# Reviewing an antibody Fv against dihydrofolate reductase

The antibody covers a mixed surface on dihydrofolate reductase from Lactobacillaceae: a helix with exposed basic residues, the loops beside it, and strands where aromatic and aliphatic side chains lie among charged ones. All structures and outcomes here are computed, and no affinity has been measured.

Target: MTGGTEMLAYIWAEDSAHHIGINGRLPWHLPNDLAYFKRQTSGHPMIMGKKTFDSFPKLLPGRLHVILTHSIEFEKEYADNDQVVVVHNENDLRKWLEEHDSEITFVIGGASLFKMFKDDVDLLYVTKIKEKFDADTTMPDLDMDRFALKYEEKGTTDEKNQYQHTFFVYERK

Starting antibody: VH: QITLKESGPTLVKPTQTLTLTCTFSGFSNIYSIYGVSWIRQPPGKALEWLALIDFIDYKKNNPSLKSRLTVTKDTSKNQVVLTMTNMDPVDTATYYCARREMPTMKDYWGQGTLVTVSS VL: DIQMTQSPSSLSTSVGDRVTITCRASQGIDNLLAWYQQKPGKAPKLLIYEADNLDSGVASRFSGSGSGTDFTFTISSLQPEDVATYFCQQLINYPYTFGQGTKLEIK

A model of the two together, with the target as the first chain:
């Protein structure tokens, strides 16, 4: 093996206005999307910013959490946890990606990380929610002409999942 | 509605290669994100997961059988094909293909096909 | 491989009784566990996904609970049509292993 990730993927959910967050949190409660996220990322590394990491109530088992943060104190806190990797800047993160052997690595947010890899991403896992929410953060523009649709599935609405939503996967041409 | 059907030989001799085909029907061009899995069940025994192929041709084989298994997909025919080499009487089982529908992780199973391995 | 251990291996009880079946994973699987019902000569039928969510059309007498390594499947009031073998399956890592099954009978 030459090492490194074979494919880089984005996974996110957005509303009809491409909103992805408000005050460091999702603007909606949609358990179907959380379950989908857990299924897709299971067994694969997840790259995230510290704010995104802090939004989890606990570590998700079965996957590596790669956190981009300047915080040395955060790195010390997780030094003995083999589910957590801390990197401090973009260059170290890109080096980690080149060296870490995985079939797929997911970028899960926030917006700055989605912007950072927009020219490198191979797969787009996007949940589109048919609603407009109050939000302060939007998904960076992606050149969707570079991507082909590979999967589309309408999510089920019910008492716990009150917003119409569709799961899409795109692959870079 | 989506249906799956396994097809192939019901009797093979030891050392022969088994080829099973899973054919999908009743769908409108939606691929499963978990793909298609092959599962087998020896008579009266537990289910054993064999292999997966997904929508981007990502493949996984059960490590205990990895060199014996090949999974391929022909999207033009709506088919997934399992090939299993060097069959032995212990491989006698009902073989199922299954497709997972997102987002609820629902399984859609074929009816299964019994494959008997004997001389 | 993650081993899934079901208990009991068989169970015989009366119509109307509460049935409890357990499944233990050899390592943490979060809530990525499914429960299946299998009747003789038929393919497994999904009842519960992600530990505690009923599949659509499944009777409300079926339920699941647990996370991590210890999971429970419950039938609140056993009905004659519930005679079957029940399996759990973990869905966190390959190979997606099944429990050995629990055969449920009435009497």

Numbering runs sequentially along each chain and follows no antibody scheme. Antibody residues are marked heavy or light, and all others belong to the target.

Initially, heavy Phe55 and Ile56 lie against the strands, heavy Lys60 pairs with Glu103, and heavy CDR3 and light Glu50 meet the helix at Arg39. Each variant is built on, and compared with, the best design so far, called the template.

## Heavy P103V

Heavy Pro103, in CDR3, rests against Phe167, and its backbone hydrogen-bonds to Arg39. With valine here, predicted binding is improved, and this variant becomes the template.

Valine gives up the hydrogen bond but touches Tyr36 and Glu153 as well as Phe167. Heavy Tyr31, Phe55 and Ile56 gain contacts on the strands, while heavy Ile33 leaves Tyr36, Gln40 and Tyr125. A branched side chain without proline's backbone constraint probably fits this aromatic patch better.

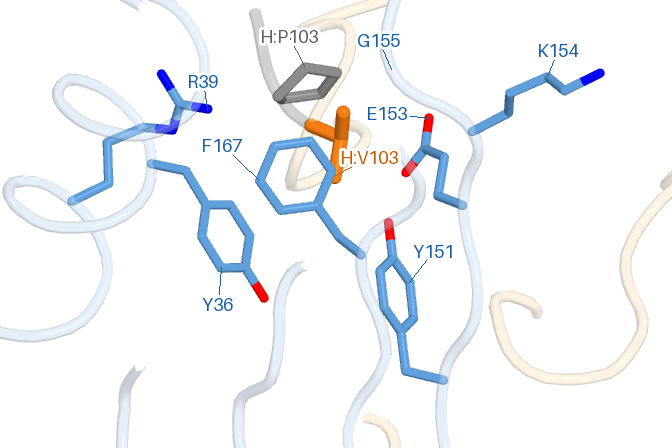
Heavy P103V near Tyr36, Arg39, Glu153 and Phe167, with the old side chain gray, the new one orange and target residues blue. These views use one predicted model apiece and draw its polar contacts as dashes; a bond that most other predictions lack is treated as absent in the text.

## Heavy Y31W / light E50W

Heavy Tyr31, in CDR1, lies along Leu149, Lys150 and Tyr151, while light Glu50, in CDR2, forms a salt bridge with Arg39. Tryptophan at both positions makes predicted binding much weaker.

Heavy Trp31 only grazes Lys150, and light Trp50 touches Arg39 without balancing its charge. Heavy Lys60 also loses its bridge to Glu103. The missing charge pairs are a plausible cause, though neither swap is tested alone.

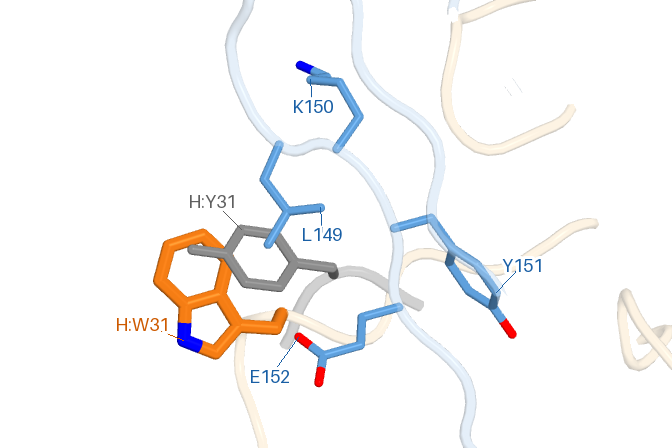
Heavy Y31W beside Leu149, Lys150 and Tyr151.

## Heavy I30D/Y34I

Neither heavy Ile30 nor heavy Tyr34, both in CDR1, touches the target consistently in the template. Swapping them for aspartate and isoleucine is predicted to be helpful, and both swaps are carried forward.

Heavy Ile34 now reaches Tyr151, while heavy Asp30 makes no lasting contact. The added nonpolar packing may explain the gain, but the credit belongs to the pair.

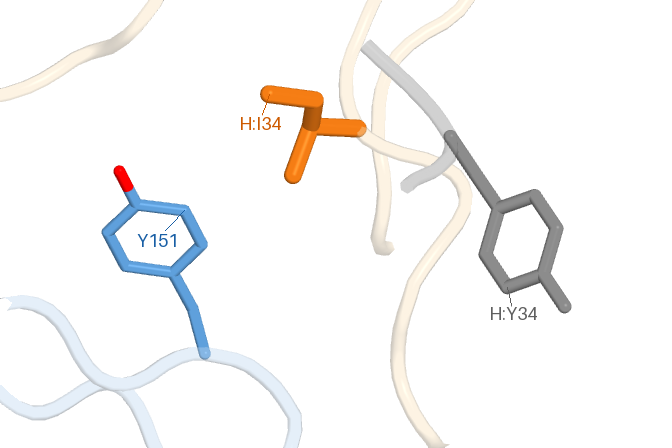
Heavy Y34I beside Tyr151.

## Heavy I56M / light E50M

Methionine replaces both heavy Ile56, which contacts Leu123 and Lys150 from CDR2, and light Glu50, the partner of Arg39. Predicted binding is sharply reduced.

The antibody cannot be placed reliably on the target, so there are no new contacts to interpret. Methionine cannot form the salt bridge, which may contribute, as may the altered shape at heavy 56.

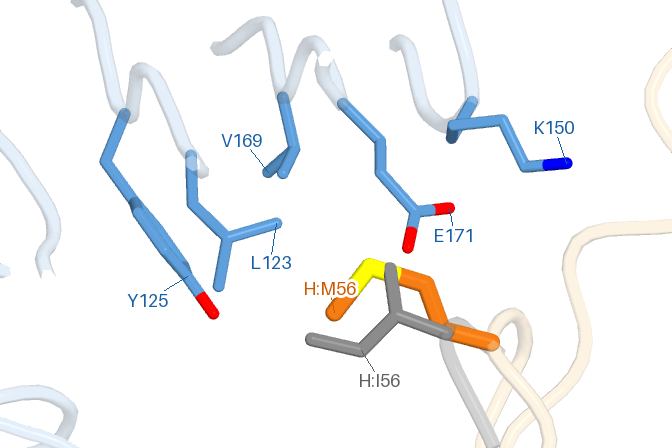
Heavy I56M with Leu123, Tyr125 and Lys150.

## Heavy Y58I / light Y94F

Heavy Tyr58, in CDR2, leans on Glu103 and Ile104, while light Tyr94, in CDR3, has no stable partner. With isoleucine and phenylalanine in their places, predicted binding is stronger, and the template takes both swaps.

Heavy Ile58 keeps the Ile104 contact, and light Phe94 settles against Gly43 and His44. Heavy Met102 moves from Tyr36 and Tyr151 to Arg39 and Gln40, heavy Lys60 adds packing against Glu103, and heavy Glu101 is no longer close to the like-charged Glu153. Better loop packing and less repulsion could both help, but the swaps' separate shares are unknown.

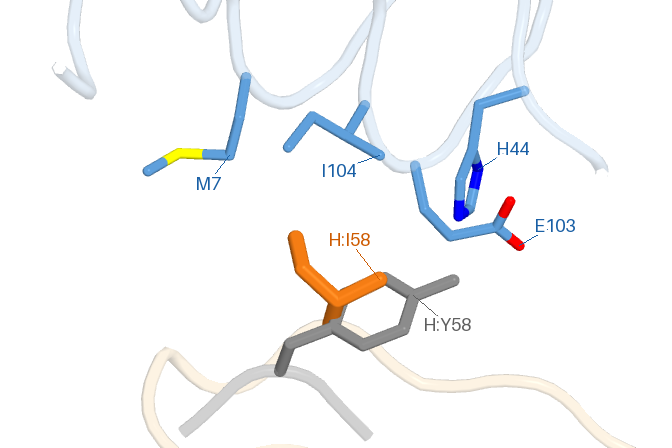
Heavy Y58I among Met7, His44, Glu103 and Ile104.

## Heavy S32G/K60Q

Heavy Ser32, a CDR1 residue with no regular contact, becomes glycine, and heavy Lys60, which bridges from CDR2 to Glu103, becomes glutamine. Predicted binding is essentially unchanged, so the template stays.

Glutamine only brushes His44 and Glu103, while light Asp30 gains packing against Lys38. The Glu103 bridge seems dispensable here, unless the other changes offset its loss.

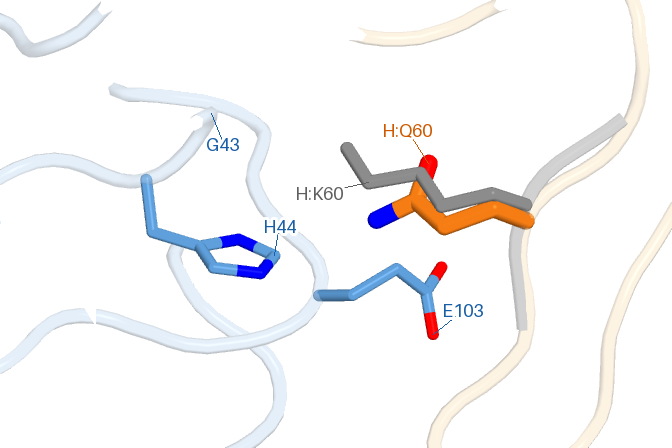
Heavy K60Q near Gly43, His44 and Glu103.

## Heavy I56L

Heavy Ile56 sits against Leu123. Its isomer leucine is predicted to be harmful.

The Leu123 contact survives, but heavy Met102 returns to Tyr36 and Tyr151, heavy Val103 loses a contact with Tyr151, and heavy Glu101 approaches Glu153. Moving the side chain's branch point may alter how the whole heavy chain sits.

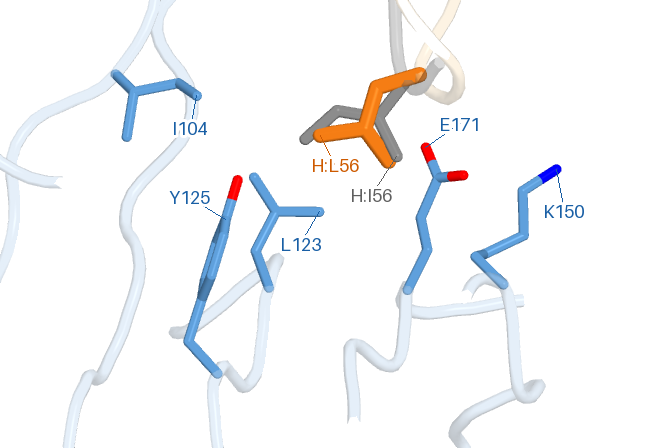
Heavy I56L beside Ile104, Leu123 and Tyr125.

## Heavy I58L

Heavy Ile58 contacts Ile104. When it becomes leucine, predicted binding is reduced.

Leucine touches both Glu103 and Ile104, yet heavy Met102 loses Gln40 and light Phe94 loses His44. Isoleucine's shape may be more compatible with those other contacts.

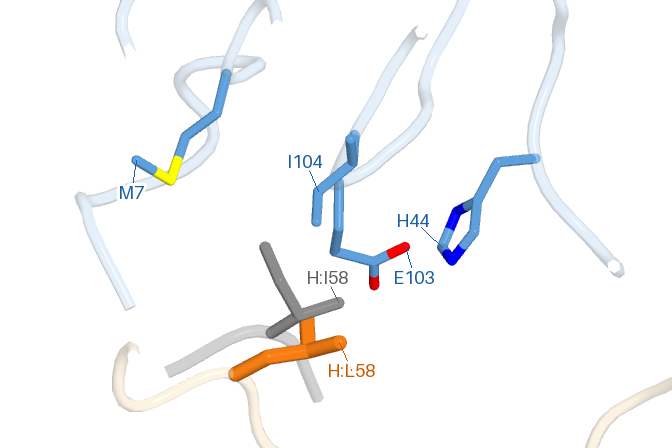
Heavy I58L with His44, Glu103 and Ile104.

## Heavy M102D

Heavy Met102, in CDR3, lies across Arg39 and Gln40 and makes a backbone hydrogen bond to Arg39. Aspartate gives far weaker predicted binding.

The hydrogen bond remains, but the packing disappears and no salt bridge replaces it. New contacts from heavy Asn29 and Ile33 do not make up the difference. Despite the nearby positive charge, this position appears to need a long nonpolar side chain.

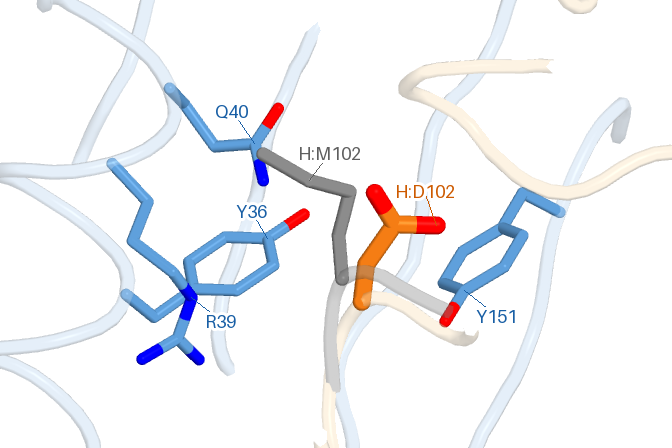
Heavy M102D among Tyr36, Arg39, Gln40 and Tyr151.

## Heavy Y31T

Threonine replaces heavy Tyr31, which spans Leu149, Lys150 and Tyr151. The swap is predicted to be harmless but brings no gain, and the template keeps tyrosine.

Threonine makes no persistent contact, suggesting that the ring's packing is not essential.

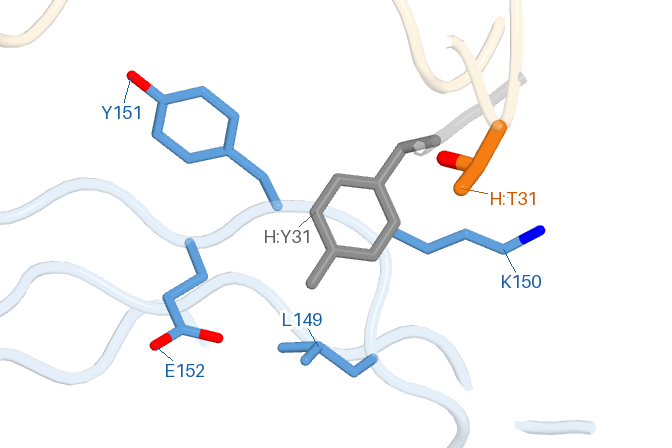
Heavy Y31T alongside Leu149, Lys150 and Tyr151.

## Heavy F55M / light D30Y

Heavy Phe55, in CDR2, contacts Lys150, Tyr151 and Val169, while light Asp30, in CDR1, forms a salt bridge with Lys38. With methionine and tyrosine respectively, predicted binding is greatly reduced.

The antibody shifts on the target. Heavy Met55 trades Lys150 for Tyr125, and light Tyr30 meets Pro61 and Gly62, hydrogen-bonding to the latter's backbone. The Lys38 bridge is gone, as is a backbone hydrogen bond between light Ile92 and Gly43. Either swap could drive the shift.

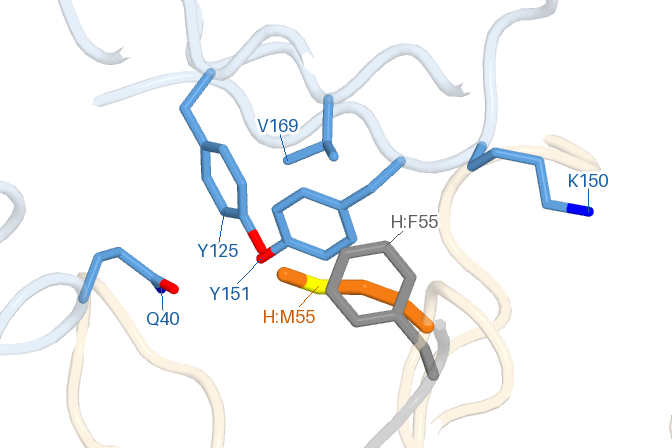
Heavy F55M near Tyr125, Lys150, Tyr151 and Val169.

## Heavy Y31N

This variant puts asparagine where heavy Tyr31 meets Leu149, Lys150 and Tyr151. Predicted binding is weaker.

Asparagine skims Lys150 and Tyr151, heavy Met102 loses its packing against Arg39, and heavy Glu101 nears Glu153. Since threonine is tolerated, these wider changes are a likelier cause than loss of the ring alone.

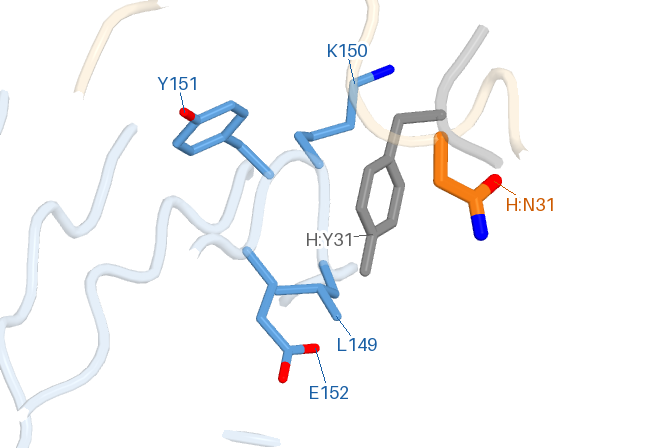
Heavy Y31N beside Leu149, Lys150 and Tyr151.

## Heavy I56L/K60A

Heavy Ile56 touches Leu123, and heavy Lys60 pairs with Glu103. Replacing them with leucine and alanine is predicted to be harmful.

Leucine reaches Leu123 and Lys150, while alanine finds no partner. Heavy Thr104 gains a hydrogen bond to Glu153, but heavy CDR3 otherwise rearranges much as with heavy I56L alone. The leucine may therefore be enough to explain the result.

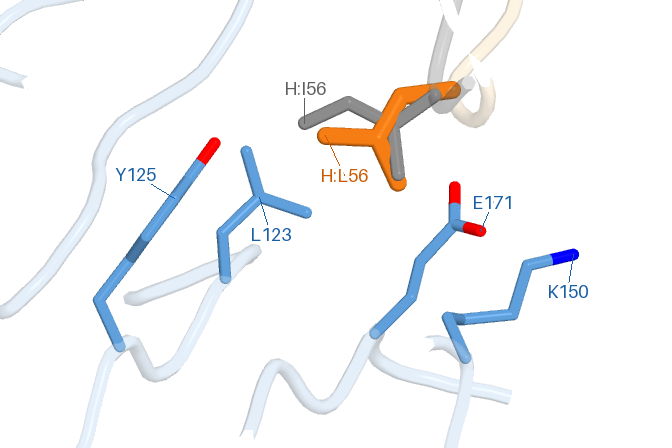
Heavy I56L with Leu123, Tyr125 and Lys150.

## Light G28A/N93R

Light Gly28, in CDR1, has a glancing contact with Pro61, as light Asn93, in CDR3, does with Ser42, Gly43 and Gly62. Alanine and arginine at these sites leave predicted binding much weaker.

Neither new residue holds a contact. Light Ile92 loses its backbone bond to Gly43, and light Phe94 leaves His44. Added bulk at one or both sites may keep the light chain from approaching closely.

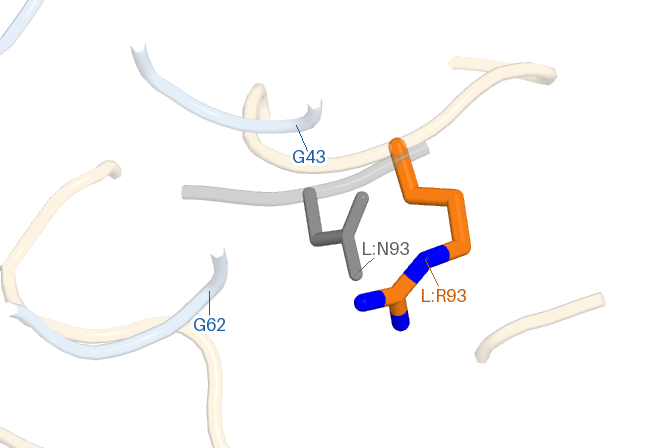
Light N93R near Gly43 and Gly62.

## Heavy E101Y

Heavy Glu101, in CDR3, has no consistent target contact in the template. A tyrosine here is predicted to be very harmful.

The ring lies against Glu153, but heavy Met102 moves its packing from Arg39 to Tyr36 and Tyr151, heavy Val103 loses Tyr151, and light Ile92 loses its bond to Gly43. Accommodating the ring probably costs more than removing any charge repulsion saves.

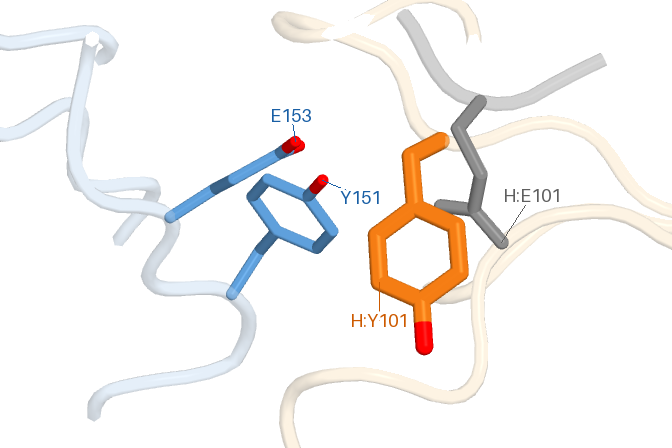
Heavy E101Y beside Tyr151 and Glu153.

## Heavy T104R

Heavy Thr104, in CDR3, rests against Glu153. With arginine in its place, predicted binding is reduced.

Arginine forms both a salt bridge and a backbone hydrogen bond with Glu153. However, heavy Glu101 comes close to the same acid, and heavy Met102 loses its packing against Arg39 and Gln40. These changes seem to outweigh the new charge pair.

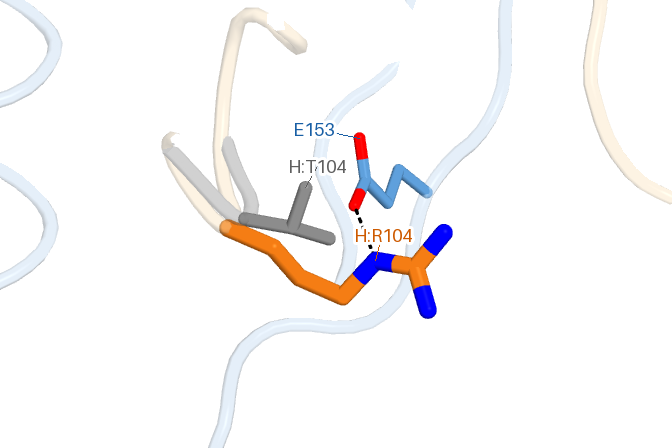
Heavy T104R beside Glu153.

## Heavy I30D/Y34I/Y58I/P103V / light Y94F

The template carrying these swaps is the best design overall. Its predicted binding is much stronger than the starting antibody's, and its interface is modelled with confidence.

Final antibody: VH: QITLKESGPTLVKPTQTLTLTCTFSGFSNDYSIIGVSWIRQPPGKALEWLALIDFIDIKKNNPSLKSRLTVTKDTSKNQVVLTMTNMDPVDTATYYCARREMVTMKDYWGQGTLVTVSS VL: DIQMTQSPSSLSTSVGDRVTITCRASQGIDNLLAWYQQKPGKAPKLLIYEADNLDSGVASRFSGSGSGTDFTFTISSLQPEDVATYFCQQLINFPYTFGQGTKLEIK

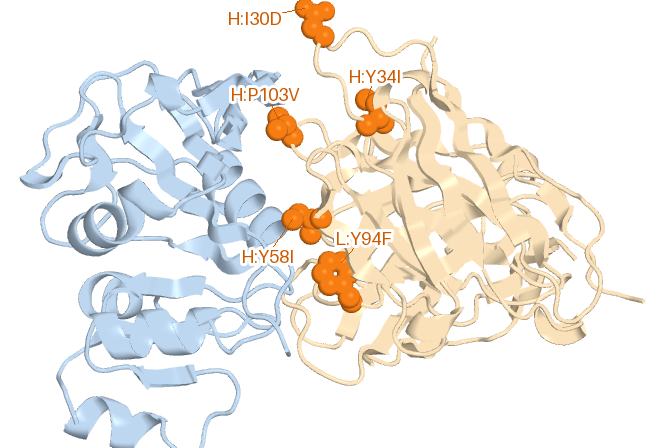
The final complex, with the target pale blue, the antibody pale orange and side chains that differ from the start as orange spheres.

On the strands and the neighbouring Tyr36, the predictions favor nonpolar side chains of particular shapes. These are valine at heavy 103 against the aromatic patch, and isoleucine over leucine at heavy 56 and 58 against Leu123 and Ile104. On the helix, they favor a long nonpolar residue at heavy 102 lying across Arg39 and Gln40, with heavy Met105 also against Arg39.

The favored design also keeps an aromatic ring at heavy 55 and acids at light 50 and 30, opposite Arg39 and Lys38, though the evidence for these comes only from paired swaps. The same caution applies at the target loops, where light Ile92 supplies backbone hydrogen bonds and light Phe94 covers Gly43 and His44. Heavy 31 and 60 allow some latitude, accepting threonine and, alongside heavy S32G, glutamine.

The predictions argue against aspartate at heavy 102, asparagine at heavy 31, tyrosine at heavy 101, arginine at heavy 104, and enlarging light 28 and 93 together. More broadly, they disfavor new local contacts that come with heavy Met102 sliding off Arg39, heavy Glu101 nearing Glu153, or light CDR3 loosening from Gly43 and His44.